# Shaping a minibinder against RuvC

The surface this 93-residue minibinder covers is mostly helical, with aromatic and aliphatic side chains bordered by polar groups and exposed backbone. It belongs to the crossover junction endodeoxyribonuclease RuvC from the Bacteroidota/Chlorobiota group.

Target sequence: MKILGIDPGSVLLGYGAIESRDNSLVVIEYGVVKAKLIEDDYYKRLNEIFIHVGKIIERVSPDVMSFETMFYHKNAQSLIKLSQARAAAVLAAVSRNIEIIEYSPKEVKKSVTGNGNASKQQVQYMIQSLLKIEEKPKFLDSSDALAIALCHFYKQGNSTGKNNKVKSWGDFAKQNPDRVV

Starting binder: SIFDTSDLSDYEKRIADRLAYIVRLVQQGEAGGSYLFEFMNLLNSAKAAAGGDDAARSRSFALIRRLSAEAYRDGHIDDDVLGRFLFIADRYQ

This is the structural model for those sequences.
Amino acid sequence: MKILGIDPGSVLLGYGAIESRDNSLVVIEYGVVKAKLIEDDYYKRLNEIFIHVGKIIERVSPDVMSFETMFYHKNAQSLIKLSQARAAAVLAAVSRNIEIIEYSPKEVKKSVTGNGNASKQQVQYMIQSLLKIEEKPKFLDSSDALAIALCHFYKQGNSTGKNNKVKSWGDFAKQNPDRVV
Amino acid sequence: SIFDTSDLSDYEKRIADRLAYIVRLVQQGEAGGSYLFEFMNLLNSAKAAAGGDDAARSRSFALIRRLSAEAYRDGHIDDDVLGRFLFIADRYQ
């Protein structure tokens, strides 16, 4: 299963793609779209986000795209712009029939660190360690997107559909404790 | 401590104590800390203490896996938490 996480922004959009097979985890690609640098005109910028996310989808061929839910923002104008940039990324997925999954900021942090109120630094540390990524400016700007993708990877153990083929973490533990003892 | 450490070395007792602390974080739920972050720190500490000695690292990771399984069998953590611990230990070793 290939999971593409998106951390949308009208200035900078982060993305991170991972592949899971039989509980193994591999990074496919991660990076940023510097949307404002590409296009300064706001409405044309939304179109550039749509195009570039579409190109990422074509490169990665994800089975699912994972997003963070919008919950609260102190600045209403910033929230509107963020929501519109997010919508451009969502439309790139929908136009290509890619399944979309959403997680709250608390769910993302809890899935990665065990604590929904974890610091950004704790989340980045876990992502870097689990995915064996070199610390680079590129990683720092995409770490939230990788966390969003990794959240879906961990949450697959919780049944969200009709298919019972998804293994839980409990199933994994039952297979391993007998070998350790 | 939730672990029987009577047959452990001083270093192994320190590993057991740190894992017992992590188990307590799990049991505290939302009031606890970032228990997966603390578990990763425990693994990092064991890796650093081994200093490139693969056998020493493997012994420390085997102890951490064994104590995690004991915590599960004794009802201190559930199978989902144990699975997360074992997945991280396998991947990070």

All structures and binding effects here are computed rather than measured, and they may be mistaken. Mutations are always in the binder, and each design is built from, and compared with, the best design so far.

## 1. N41K

Binder Asn41, in helix 2, hydrogen-bonds to target Tyr125. What happens if it becomes lysine?

The mutation is predicted to be beneficial and is carried forward. The binder shifts, and Lys41 rests against that tyrosine. Its long aliphatic stem may suit the ring better than a short amide does.

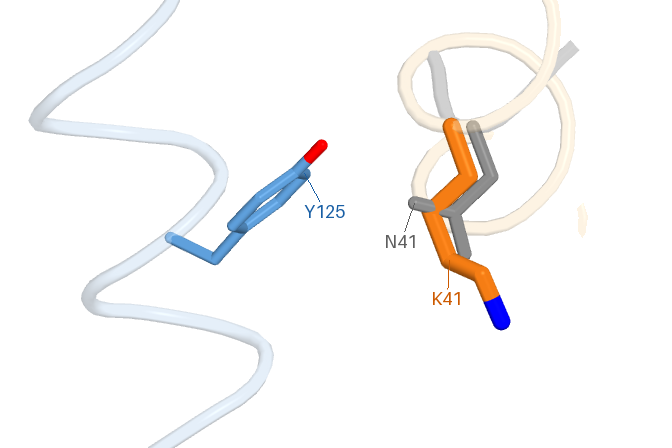
N41K beside target Tyr125, with the old side chain gray, the new one orange and the target residue blue. In every panel, a dashed line is a polar contact in that particular model; the text counts only contacts that most of the models share.

## 2. S45A + G83A + R91Q

Binder Ser45, in helix 2, has no steady target contact. In helix 4, Gly83 grazes target Ser159 and Thr160, while Arg91 hydrogen-bonds to the backbone of target Leu25 and Leu130. How do two alanines and a glutamine compare?

Together they are predicted to be beneficial, and all three are kept. In a shifted pose, Gln91 preserves those hydrogen bonds and lies against both leucines. Binder Phe87 reaches target Leu25, and binder Ser34 bonds to target Asn115. The alanines make no steady contact but may stabilize their helices; no single mutation can be credited.

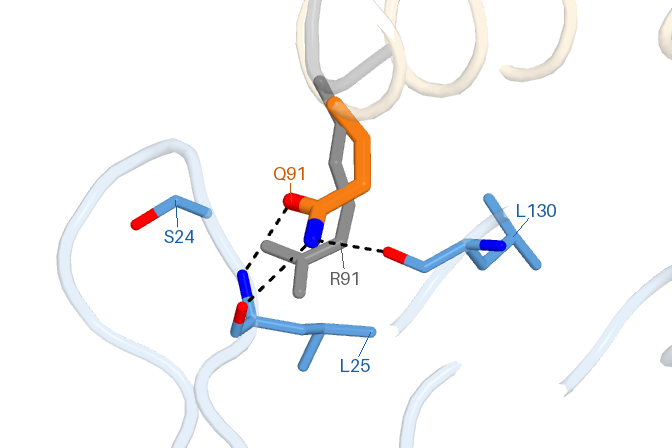
R91Q with target Ser24, Leu25 and Leu130.

## 3. M40Q + K41M + F87T

In helix 2, binder Met40 lies across target Tyr125, Met126, Ser129 and Leu130, with Lys41 also on that tyrosine. Phe87, in helix 4, meets target Leu25, Phe153 and Tyr154. What follows from replacing all three?

The combination is predicted to be strongly deleterious. The binder cannot be placed reliably, perhaps because polar groups at positions 40 and 87 suit these largely hydrophobic patches poorly.

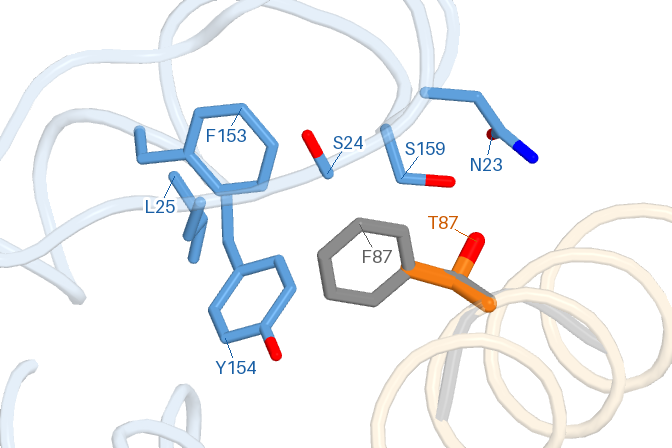
F87T near target Leu25, Phe153 and Tyr154.

## 4. Y72F

Binder Tyr72, in helix 3, only brushes target Ser168. Does its hydroxyl matter?

Removing it is predicted to be neutral, so tyrosine stays. Phe72 settles against target Val166, Ser168 and Trp169, but the added contact brings no clear advantage.

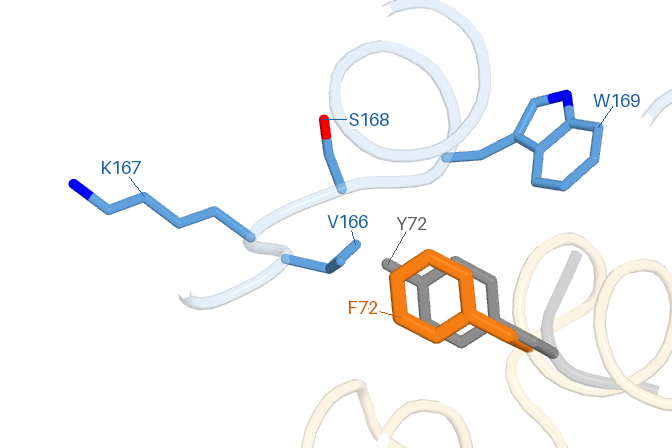
Y72F alongside target Val166, Ser168 and Trp169.

## 5. L36A + R65E + R73Y

Binder Leu36, early in helix 2, touches target Thr113 and Gly114 and shares a backbone hydrogen bond with the threonine. In helix 3, Arg65 contacts target Arg179, and Arg73 skims target Trp169. How does changing them together play out?

A strongly deleterious effect is predicted, and no dependable pose emerges. Alanine can still make backbone bonds, so lost leucine packing or the altered charge of helix 3 may be responsible.

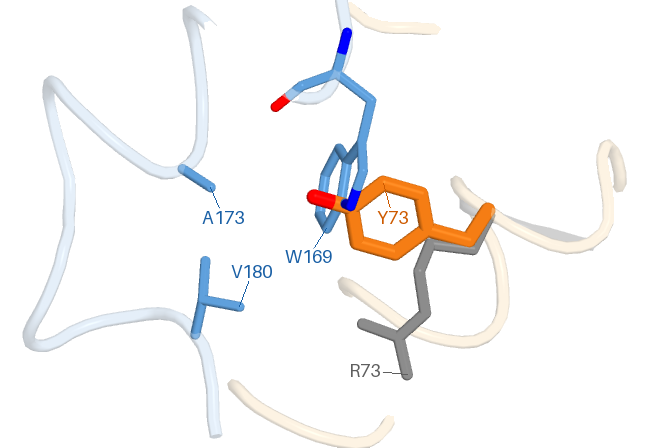
R73Y near target Trp169, Ala173 and Val180.

## 6. Y35N + F87Q + Y92N

Binder Tyr35, in helix 2, bonds backbone to backbone with target Thr113 and touches Gly114. In helix 4, Phe87 covers target Leu25, Phe153 and Tyr154, and Tyr92 meets target Ser129. What if all three rings become amides?

This design is predicted to be deleterious. The pose moves, both asparagines make only faint contact, and Gln87 retains just target Tyr154. New hydrogen bonds elsewhere apparently do not make up for the lost aromatic packing.

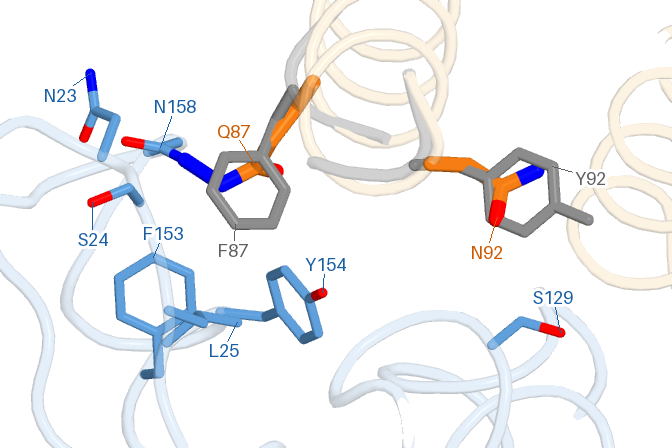
F87Q + Y92N with target Leu25, Ser129, Phe153 and Tyr154.

## 7. R66W

Binder Arg66, in helix 3, leans on target Val181. What does a tryptophan do here?

The exchange is predicted to be neutral and is not kept. Trp66 contacts target Phe172 instead, while binder Phe37 loses target Met126, so gains and losses may cancel.

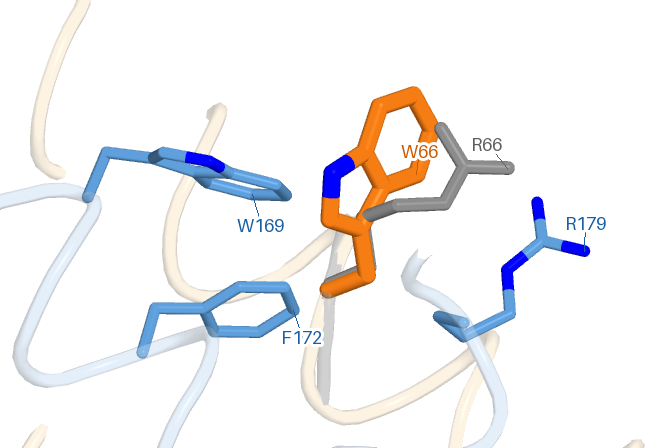
R66W among target Trp169, Phe172 and Arg179.

## 8. S34M + R65I + L86S

Binder Ser34, in the loop before helix 2, hydrogen-bonds to target Asn115 and Gln122. Arg65 touches target Arg179, and Leu86, in helix 4, touches target Phe172. What comes of swapping polar and nonpolar character at each?

The result is predicted to be strongly deleterious. Met34 spreads over target Thr113, Asn115, Ala118 and Gln122 without serine's hydrogen bonds. Ile65 gains target Phe172, which Ser86 scarcely reaches. The missing bonds and leucine packing plausibly outweigh the new contacts.

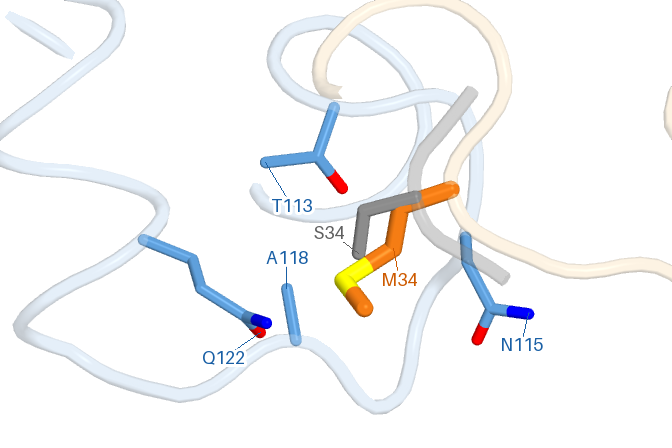
S34M with target Thr113, Asn115, Ala118 and Gln122.

## 9. R73E + Q91G + Y92F

Binder Arg73 grazes target Trp169, Gln91 bonds to the backbone of target Leu25 and Leu130, and Tyr92 rests on target Ser129. How do glutamate, glycine and phenylalanine fare in their places?

They are predicted to be strongly deleterious as a set, leaving the binder's position uncertain. Gly91 is a reasonable suspect, since it removes a bonding side chain and may loosen helix 4.

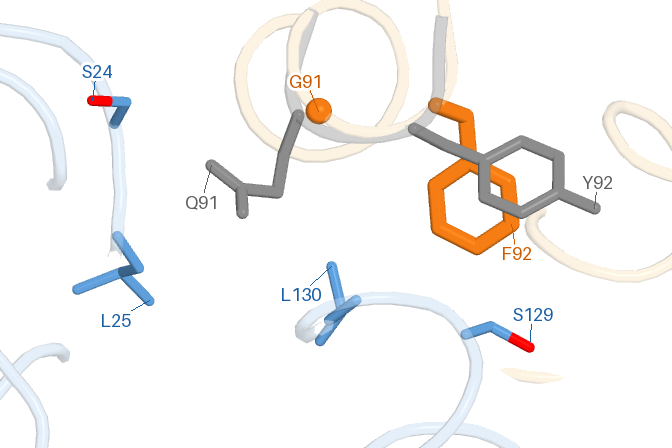
Q91G + Y92F near target Leu25, Ser129 and Leu130.

## 10. S34Y + Y35T + R66V

Binder Ser34 bonds to target Asn115 and Gln122, Tyr35 sits at target Thr113 and Gly114, and Arg66 meets target Val181. What if the first grows while the others shrink?

The predicted effect is strongly deleterious. No trustworthy arrangement is found. A bulky Tyr34 might crowd the target's loop, though the other mutations could contribute.

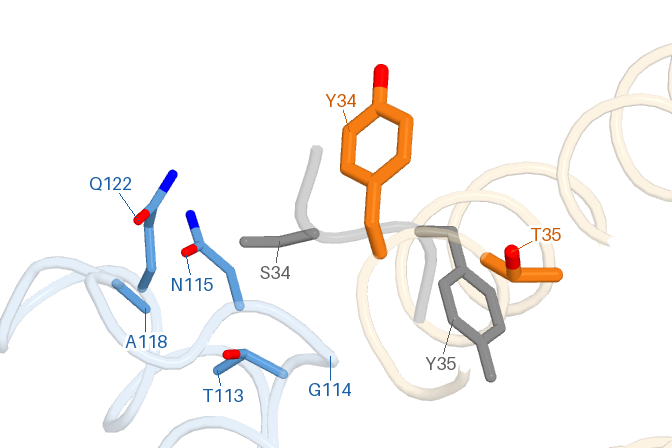
S34Y + Y35T beside target Thr113, Gly114, Asn115 and Gln122.

## 11. M40I + R84Y + F87E

Binder Met40 covers the target helix around Met126. Arg84, in helix 4, bonds to the backbone of target Ser111 and, like Phe87, touches target Tyr154. What do isoleucine, tyrosine and glutamate bring?

This set is predicted to be strongly deleterious, and its contacts cannot be assigned with confidence. Placing Glu87's charge against a hydrophobic patch is one likely cost.

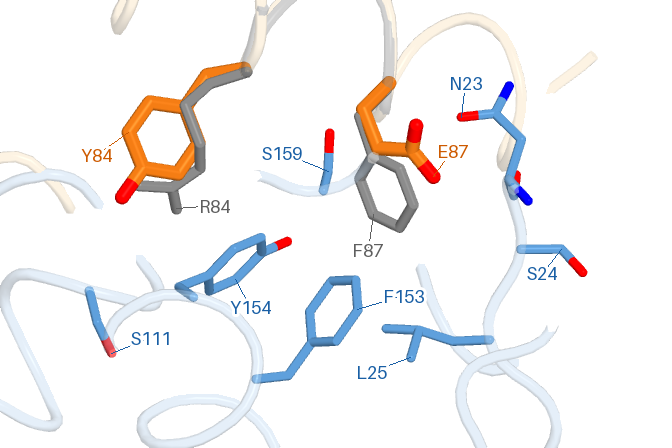
F87E + R84Y with target Leu25, Ser111, Phe153 and Tyr154.

## 12. F87V

Binder Phe87 spans target Leu25, Phe153 and Tyr154. How does valine, also hydrophobic, compare?

Even alone, this mutation is predicted to be strongly deleterious. The binder shifts, and Val87 leaves that patch for target Trp169. Hydrophobicity seems insufficient without the ring's reach and flat face.

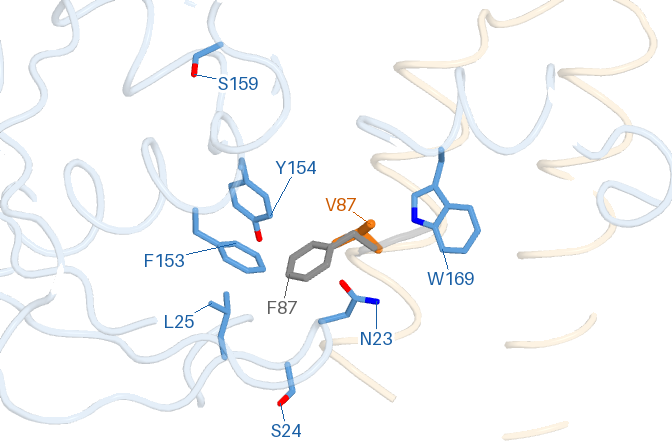
F87V with target Leu25, Phe153, Tyr154 and Trp169.

## 13. Y72F + R84Q + Q91V

Binder Tyr72 brushes target Ser168. Arg84 and Gln91 hydrogen-bond to the target's backbone, the former at Ser111 and the latter at Leu25 and Leu130. What happens when all three change?

The design is predicted to be strongly deleterious, with no well-defined pose. Because Y72F alone appears neutral, suspicion falls on the others: Gln84 is shorter than arginine, and Val91's side chain cannot hydrogen-bond.

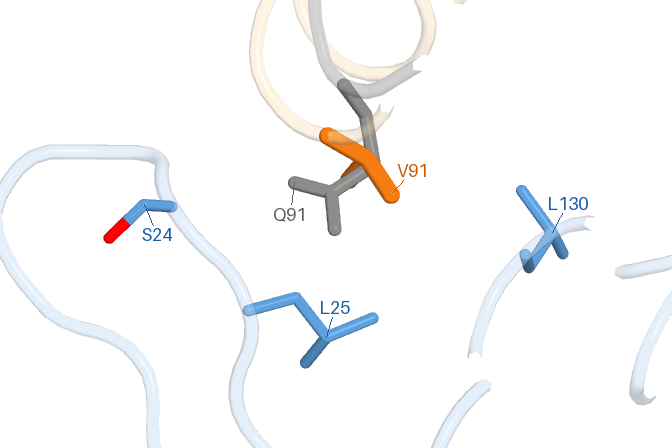
Q91V beside target Ser24, Leu25 and Leu130.

## 14. M40V

Binder Met40 touches target Tyr125, Met126, Ser129 and Leu130. Can valine fill the same role?

The substitution is predicted to be strongly deleterious. Val40 reaches only target Met126, while binder Ser34 loses its bond to target Asn115 and Gln91 its packing against target Leu130. A short, branched side chain probably cannot follow this surface as flexible methionine does.

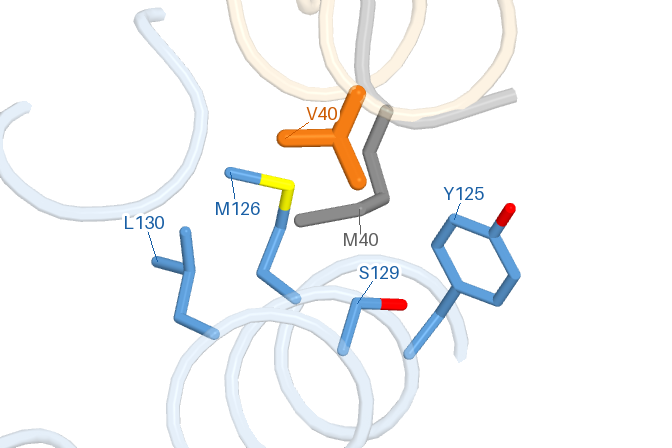
M40V facing target Tyr125, Met126, Ser129 and Leu130.

## 15. M40Y + K41F + Y72I

Binder Met40 and Lys41 lie on the target helix bearing Tyr125, while Tyr72 skims target Ser168. What about two rings on helix 2 and an isoleucine on helix 3?

These mutations are predicted to be strongly deleterious. The complex is too uncertain to interpret, although the neighboring rings may overcrowd the target helix.

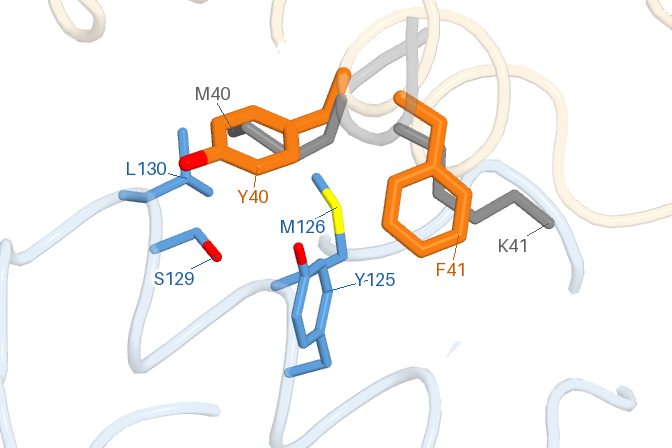
M40Y + K41F with target Tyr125, Met126, Ser129 and Leu130.

## What this target wants

Design 2 is the best overall, carrying N41K + S45A + G83A + R91Q. It is predicted to be far better than the start, with a confidently modelled interface.

Final binder: SIFDTSDLSDYEKRIADRLAYIVRLVQQGEAGGSYLFEFMKLLNAAKAAAGGDDAARSRSFALIRRLSAEAYRDGHIDDDVLARFLFIADQYQ

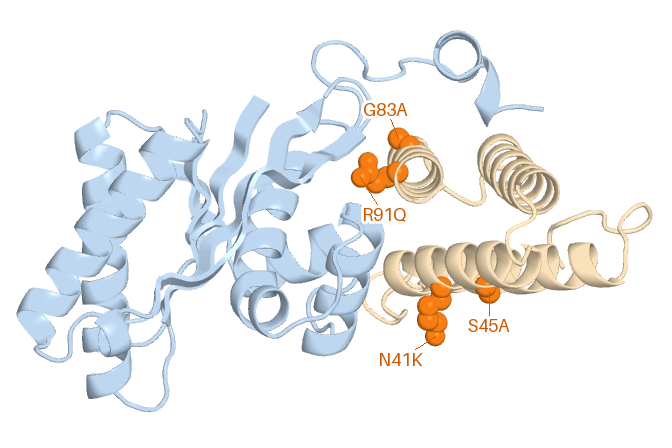
The final complex, with the target pale blue, the binder pale orange and side chains that differ from the start as orange spheres.

The predictions most clearly favor a long, flexible hydrophobic side chain at binder position 40, across target Tyr125, Met126, Ser129 and Leu130, and an aromatic ring at 87, against target Leu25, Phe153 and Tyr154. At 41, they prefer lysine to asparagine beside target Tyr125.

Less directly, combined mutations support keeping binder Tyr35 and Leu36 against target Thr113 and Gly114, a small hydrogen-bonding Ser34 for target Asn115 and Gln122, and the donors Arg84 and Gln91 for the target's backbone.

The new aromatics tried alone at binder positions 66 and 72 offer no predicted gain. The predictions argue against shortening Met40 or Phe87 and, more tentatively, against making them polar or giving up the surrounding hydrogen bonds.